Q: What is the target?

A: It is a putative transcriptional regulator from Phyllobacterium, possibly just one domain of it. The binder is a nanobody of 121 residues.

Q: These are the starting sequences, each numbered sequentially rather than by an antibody scheme.

Target: MTNTLHHPSPEEITLPAVLAALGDETRLAIISMLARFGEDERNMTCSYFLSLGSKTALSYHIGKLREAGIIHVRPEGTKRLLSLRRTDLENRFPGFLASILASAEQLAPGAASSSNEFPEQSGLQS

Nanobody: QVQLVESGGGSVQAGGSLRLSCAASGYTYDIFSMAWFRQAPGKGDERVAVITDWIDYTNYADSVKGRFTISQDNAKNTVYLQMNSLKPEDTALYYCASLVLLEDNQFSLNWGQGTQVTVSS

Modelled complex:
Amino acid sequence: MTNTLHHPSPEEITLPAVLAALGDETRLAIISMLARFGEDERNMTCSYFLSLGSKTALSYHIGKLREAGIIHVRPEGTKRLLSLRRTDLENRFPGFLASILASAEQLAPGAASSSNEFPEQSGLQS
Amino acid sequence: QVQLVESGGGSVQAGGSLRLSCAASGYTYDIFSMAWFRQAPGKGDERVAVITDWIDYTNYADSVKGRFTISQDNAKNTVYLQMNSLKPEDTALYYCASLVLLEDNQFSLNWGQGTQVTVSS
């Protein structure tokens, strides 16, 4: 019985691969949402995840983040357990994740749409 | 462990209505968000509607706005999709999804198996 997906070991995580994976508005939104999980009980992160795209699109983006070593994905039948690899990324690139997350928070639908922009969902596709 | 079961699919003539249900069982953690997706034959899949009821958030695909309504009954751990003014292009396998926060700061992203909706002209 194996529910294993390949993840790079911490030593296999490279900055070019991480930067390439993060060069996408949807993937930046995903990691911003994962990073804010549990910080505020009324955090809107969950509501934006399911509105970011189709199942096929979400699976693709999750795969790109996993292959780069940014997130851990554990498949269990019809579900996926998702988390940021914070410790690994901080050990490899001190201060990098914090800087990226601060910038990416402006791309999250709630943060970017403080009543000055329409439509916020179409920006993630362009 | 959350398990999602859809029901309420079937065949209807254009202009008709259907109500889909998605029941979540094995609930041991808060369900933060639920959604309906659809997969039409020979086409890519599409997000239809999202609800995060405890913050009063809903979101709809442009193709269904004004015709479909997502709602949730927390007492029954069930999400619904009321589909009015159905069109042949709404023909698809409709399936639900849930996002659950686990205790160790993990998300559980769960998918249902789907219920077929067929709209004839």

Where is the site?

A: It spans helical target residues such as L34, F49, L50 and K55, the loop around S47, and a strand running from K79 to S83. The nanobody's CDR3 pairs with that strand backbone to backbone, while CDR1, CDR2 and part of the framework cover the neighboring surface. Every structure and binding outcome here is computed, not measured.

Q: With the starting nanobody as the working design, what does S to K at position 33 do?

A: Predicted binding is greatly reduced. This CDR1 serine only grazes the target's S47 and L50, and with lysine there is no reliable pose to inspect. A long, positively charged side chain may be a poor match for this spot.

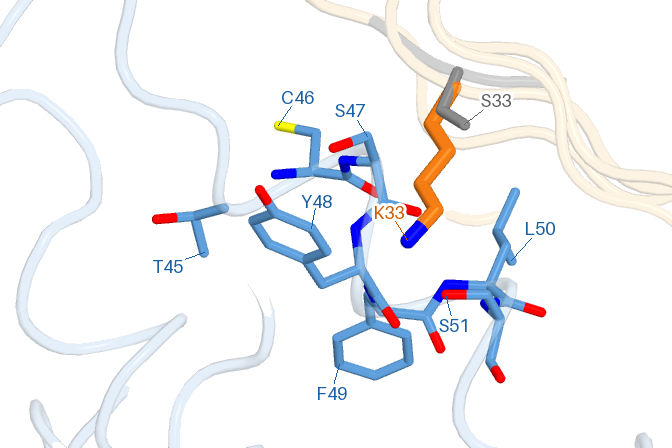
S to K at position 33, overlaid on the earlier pose near target residues T45 to S51, with the old side chain gray, the new one orange and the target blue. Throughout, dashed lines are the polar contacts of just the one model drawn; some don't hold up in repeat predictions, and the text doesn't count them.

Q: What about V to I at position 50, in CDR2?

A: It is expected to hurt, so valine stays. Both side chains rest on the target's L50 and S51. Elsewhere, the binder's A97 gains contact with L50 and its W111 gains a hydrogen bond to T78, so the contacts do not explain the decline.

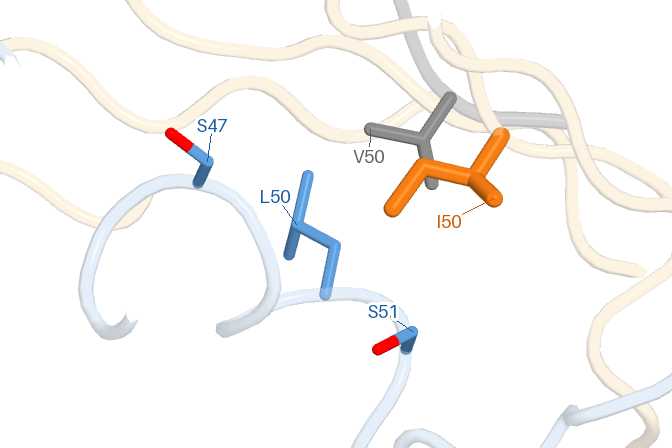
V to I at position 50, beside target S47, L50 and S51.

Q: And N to S at position 110?

A: That replacement is computed to be strongly unfavorable. The CDR3 asparagine lies against the target's K79, between binder residues that pair with the target's backbone. The serine mutant has no dependable pose, leaving the cause unclear.

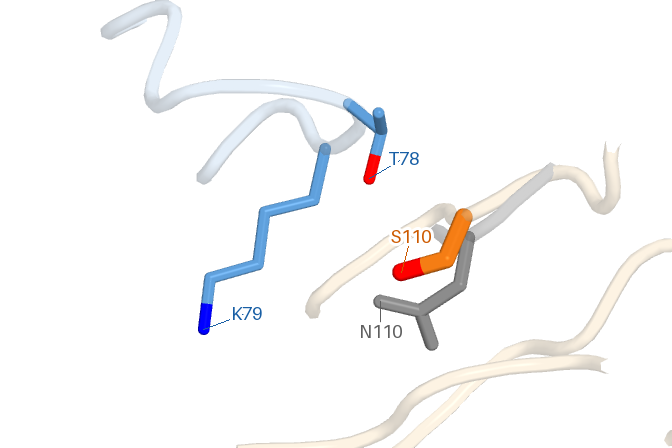
N to S at position 110, with target T78 and K79.

Q: How does a mutant with F to N at position 107 and L to S at position 109 fare?

A: Predicted binding is sharply reduced. In CDR3, F107 touches the target's L34 and L109 touches F49, while their backbones hydrogen bond to L82 and R80. The mutant cannot be placed with confidence. Smaller polar side chains probably cover this hydrophobic surface poorly, though neither replacement can be blamed alone.

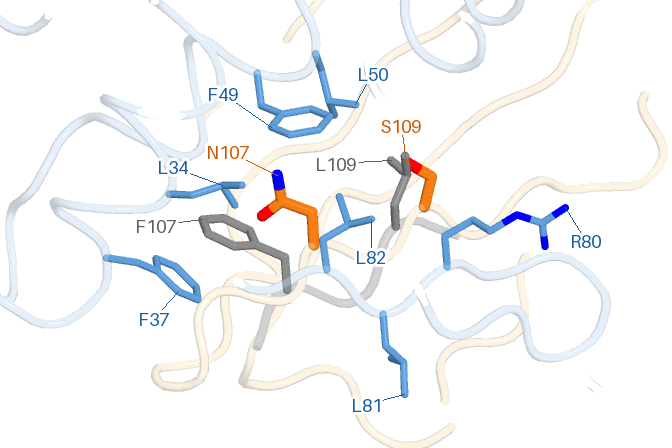
F to N at position 107 and L to S at position 109, overlaid on the earlier pose near target L34, F49, R80 and L82.

Q: What happens with L to T at position 99?

A: It is expected to hurt a great deal. This CDR3 leucine also leans on the target's F49, and the threonine mutant yields no trustworthy pose. Being shorter and more polar, threonine may leave the aromatic ring poorly covered.

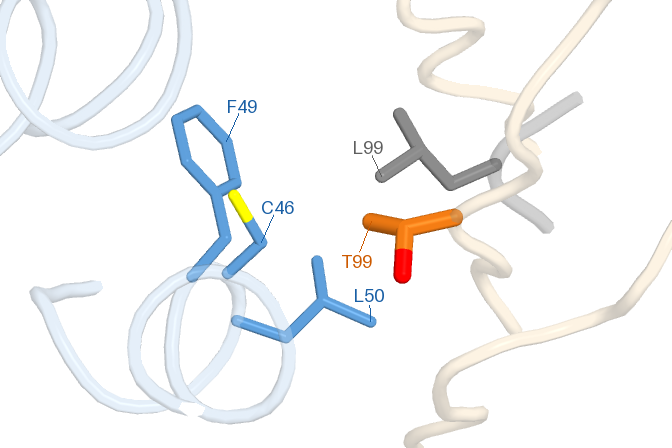
L to T at position 99, near target C46, F49 and L50.

Q: How about S to W at position 33?

A: The replacement is computed to be highly unfavorable. Serine's light touch on the target's S47 and L50 gives way to an uncertain pose, as with lysine. The large, rigid ring may not fit here.

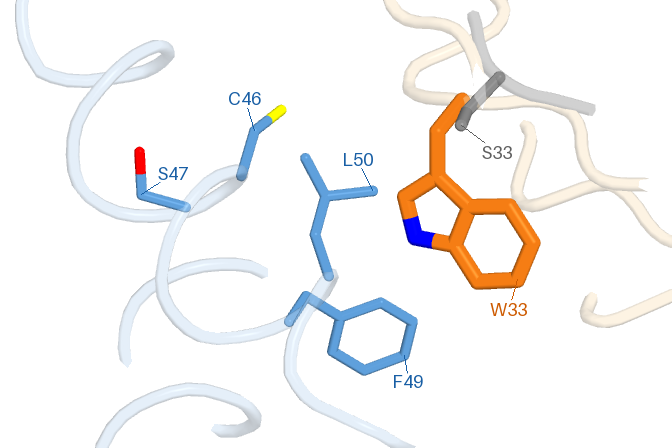
S to W at position 33, near target C46, S47, F49 and L50.

Q: What does A to V at position 35 do?

A: Predicted binding is much reduced. The CDR1 alanine sits directly against the target's L50, and no convincing pose emerges with valine. The space is probably too tight for a branched side chain.

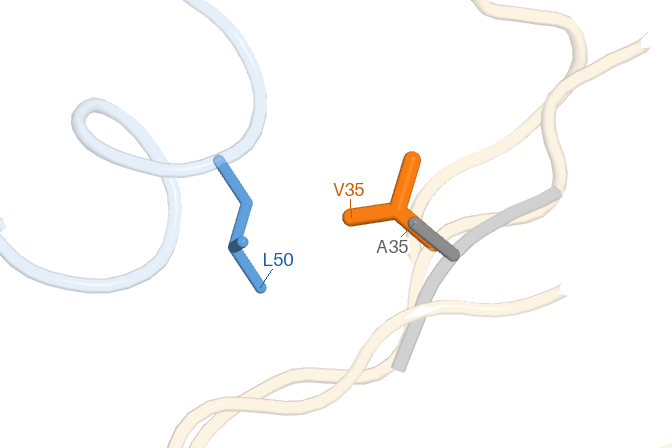
A to V at position 35, facing target L50.

Q: And S to E at position 33?

A: Predicted binding is improved, and this mutant becomes the working design. Where serine hardly reaches the target, glutamate lies along S47, Y48, F49 and L50 and hydrogen bonds to the backbone of F49 and L50. A loop enters a helix here, and exposed backbone NH groups at a helix start suit a negative carboxylate. That would also explain why lysine and tryptophan cannot do the same job. Elsewhere, the binder's Q1 gains a hydrogen bond to K79, and its A97 meets L50.

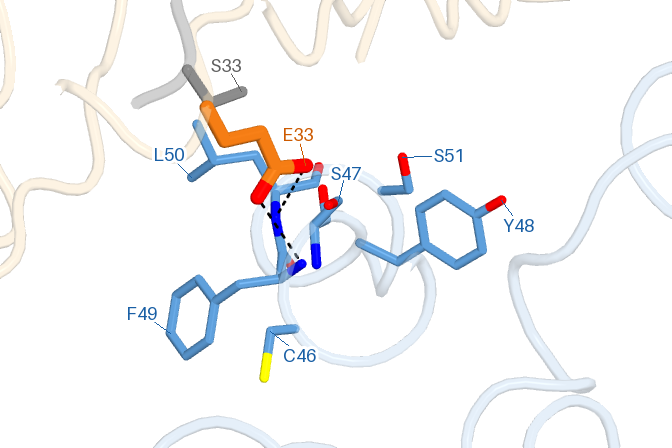
S to E at position 33, alongside target residues C46 to S51.

Q: What comes of L to F at position 101 together with L to I at position 109?

A: The pair is expected to hurt badly and is dropped. In CDR3, phenylalanine keeps leucine's contact with the target's F37 and adds G38. Isoleucine retains the contacts with F49 and L82 and the backbone bond to R80. The binder's R47 and L99 also gain contacts, so these interactions offer no clear reason for the loss.

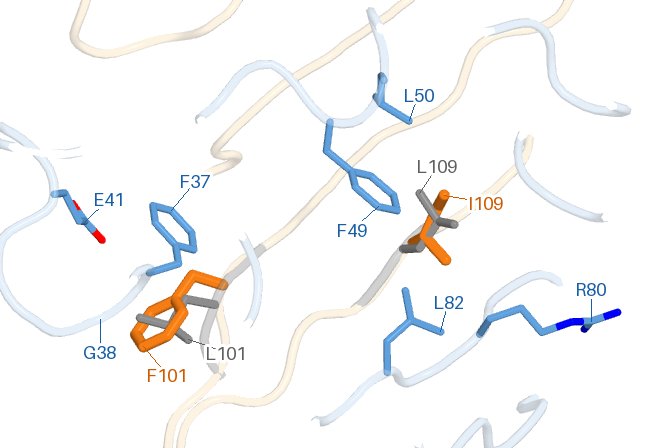
L to F at position 101 and L to I at position 109, among target F37, G38, F49, R80 and L82.

Q: What about I to R at position 55?

A: It is expected to help, and it joins E33 in the working design. By now this CDR2 isoleucine only brushes the target's R42. Arginine finds no consistent partner, and the binder's T52 loses a hydrogen bond to the backbone of S47. A charged residue may suit an exposed position better, but the contacts do not account for the gain.

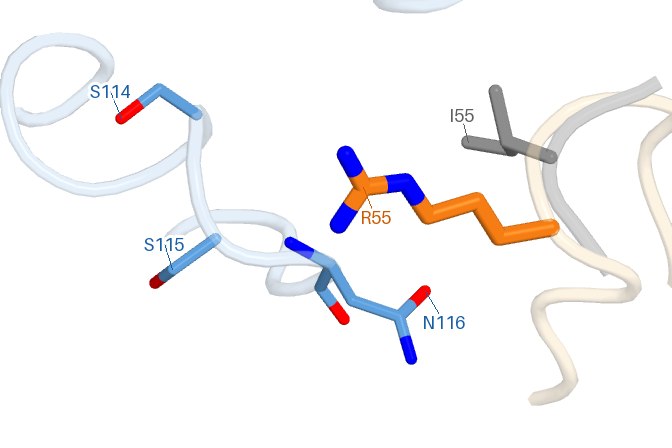
I to R at position 55, with the old binder overlaid on the new pose, near target S114, S115 and N116.

Q: And R to A at position 55 with S to W at position 98?

A: Together they are computed to be very unfavorable, so R55 and S98 remain. Neither arginine nor alanine at 55 holds a lasting target contact. In CDR3, S98 skims the target's L50, whereas tryptophan has no stable partner. Its bulk might disturb the loop, but the loss of arginine could matter too.

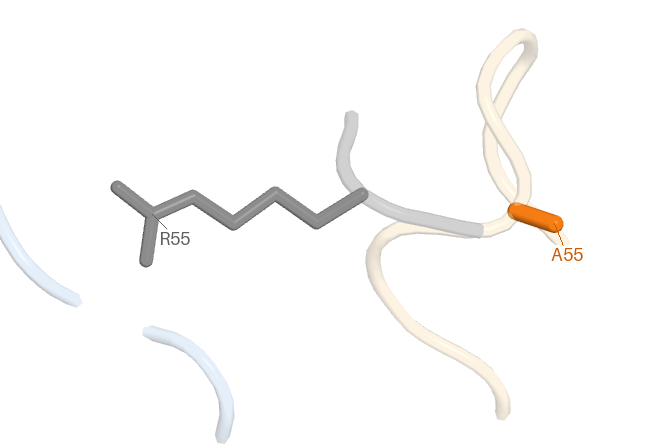
R to A at position 55, with the old binder overlaid on the new pose and no target residue close enough to draw.

Q: How does F to I at position 32 with N to R at position 105 turn out?

A: Predicted binding is improved, and both enter the working design. In CDR1, F32 touches the target's F37, M44 and S47, while isoleucine keeps only F37. In CDR3, N105 lightly touches the target around F37 and R86, while arginine settles against R86 despite their like charges. Arginines can stack, which may offset some repulsion, but the gain has no clear explanation and cannot be assigned to either replacement.

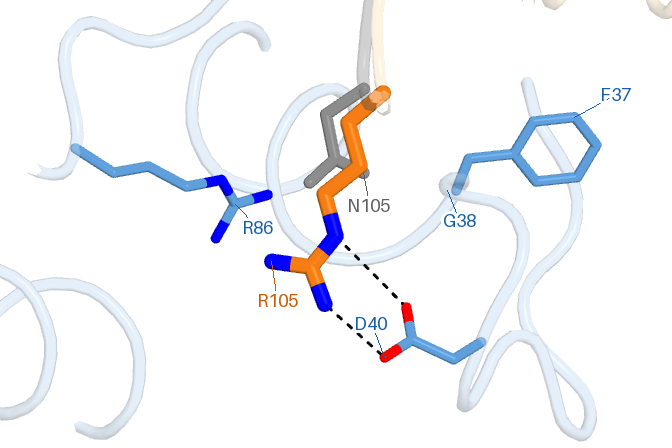
N to R at position 105, near target F37, G38, D40 and R86.

Q: What does E to I at position 33 do?

A: It is expected to hurt severely, so glutamate stays. E33 now hydrogen bonds to the target's S47 and to the backbone of Y48, F49 and L50. Isoleucine's side chain cannot make such bonds and touches only C46. The pose shifts, and although other contacts form, the binder's A35 and A97 leave L50 and its V50 leaves S51. This suggests that the carboxylate holds the surrounding interface in position.

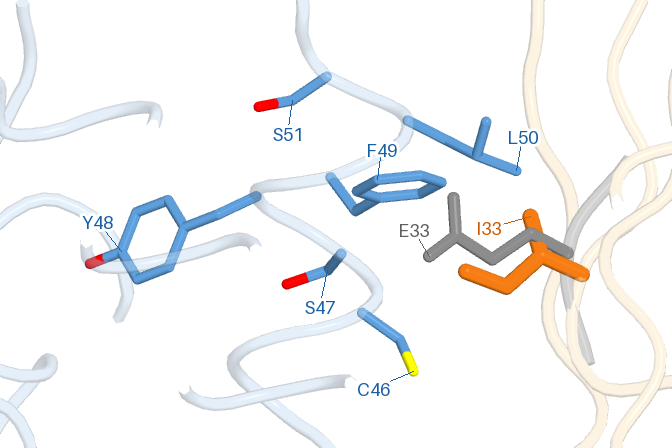
E to I at position 33, beside target residues C46 to S51.

Q: What about N to G at position 110?

A: Predicted binding is essentially unchanged, and N110 is kept. Glycine trades asparagine's packing against the target's K79 for a faint touch on T78 and K79, while the binder's W111 gains a backbone hydrogen bond to T78. The side-chain contact therefore seems dispensable, and losing it would not by itself explain the serine result.

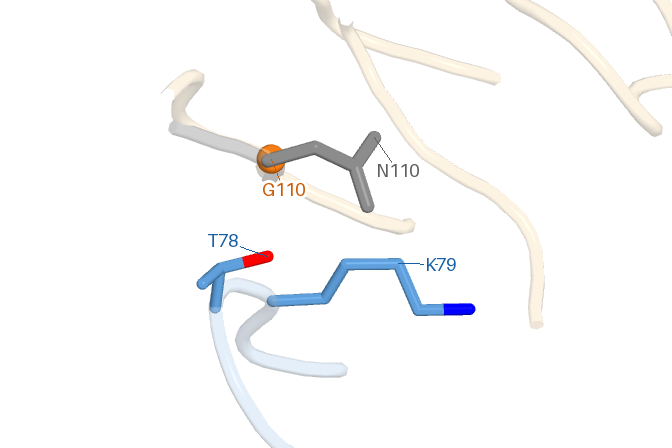
N to G at position 110, with target T78 and K79.

Q: And A to P at position 97 with S to G at position 98?

A: This mutant is computed to be strongly unfavorable and is set aside. At the base of CDR3, proline meets the target's L50 as alanine does, and glycine grazes it as serine does. Contacts even appear elsewhere, with K55, S54 and T45 of the target. The cause may lie in the backbone, since proline removes an NH group and glycine adds flexibility, but their effects cannot be separated.

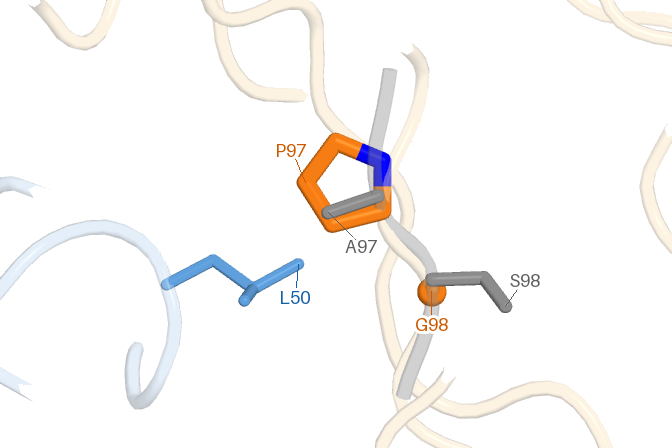
A to P at position 97 and S to G at position 98, near target L50.

Q: What happens with M to F at position 34?

A: It is computed to be about neutral, and methionine stays. Either CDR1 residue makes only marginal contact with the target's L50. The side chain probably points into the nanobody's core, where it has little say in the interface.

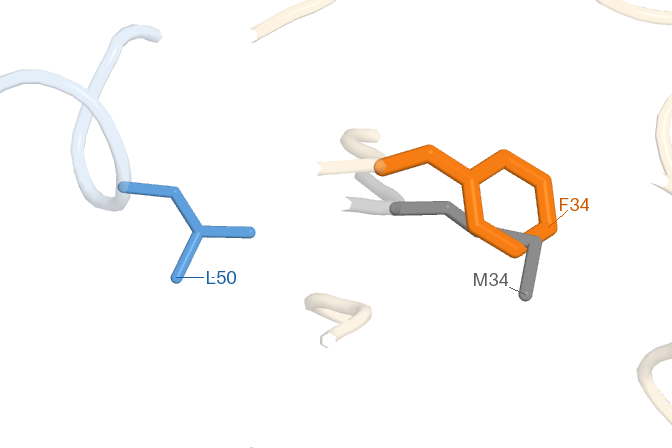
M to F at position 34, near target L50.

Q: How about Q to M at position 106?

A: Predicted binding is more or less unchanged, so glutamine is retained. Q106, in CDR3, rests on the target's L81, whereas methionine just brushes L81, L82 and S83. The more hydrophobic side chain apparently finds nothing extra to grip.

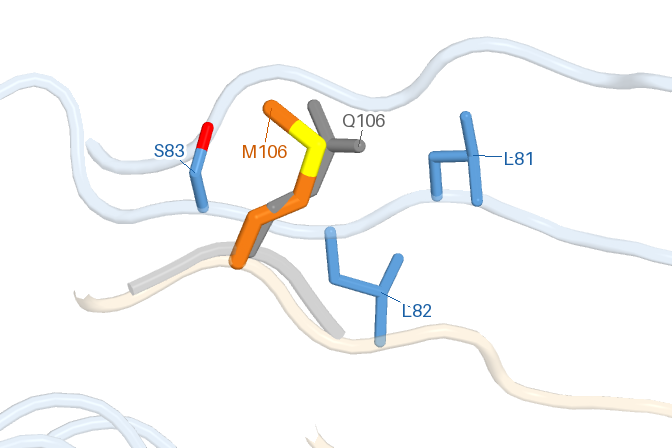
Q to M at position 106, beside target L81, L82 and S83.

Q: Which design is best overall?

A: It is the one carrying F to I at position 32, S to E at position 33, I to R at position 55 and N to R at position 105. Its predicted binding is greatly improved over the start, and its interface is modelled with confidence.

Its sequence is: QVQLVESGGGSVQAGGSLRLSCAASGYTYDIIEMAWFRQAPGKGDERVAVITDWRDYTNYADSVKGRFTISQDNAKNTVYLQMNSLKPEDTALYYCASLVLLEDRQFSLNWGQGTQVTVSS

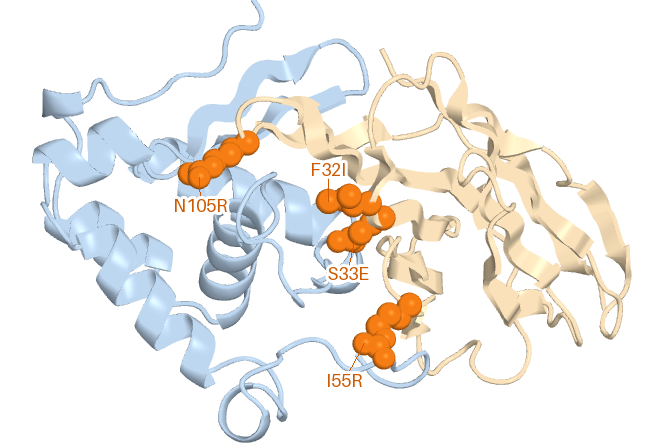
The final complex, with the target pale blue, the binder pale orange and the side chains that differ from the start as orange spheres.

Q: What does this target want from a binder?

A: The predictions favor glutamate at binder position 33, bonding to the target's backbone from Y48 to L50. Serine does less well there, and lysine, tryptophan and isoleucine do poorly. Around the target's L50, they favor compact side chains, with alanine at 35 and valine at 50, where even one step up in size is costly.

They also favor hydrophobic cover for the target's F49 and L34 from the binder's L99, L109 and F107, with the backbones of F107, L109 and W111 paired to the target's L82, R80 and T78. The framework completes the modelled interface, with D45 bonding around the target's S54 to T56, and Y95 and W111 lying against K55.

R55 and the combination of I32 and R105 are favored for less clear reasons. Binder positions 34 and 106 tolerate the replacements tried, and 110 accepts glycine but not serine. The predictions argue against smaller polar residues on the hydrophobic patch, proline and glycine together at the base of CDR3, and assuming that a conservative replacement or an added contact will help.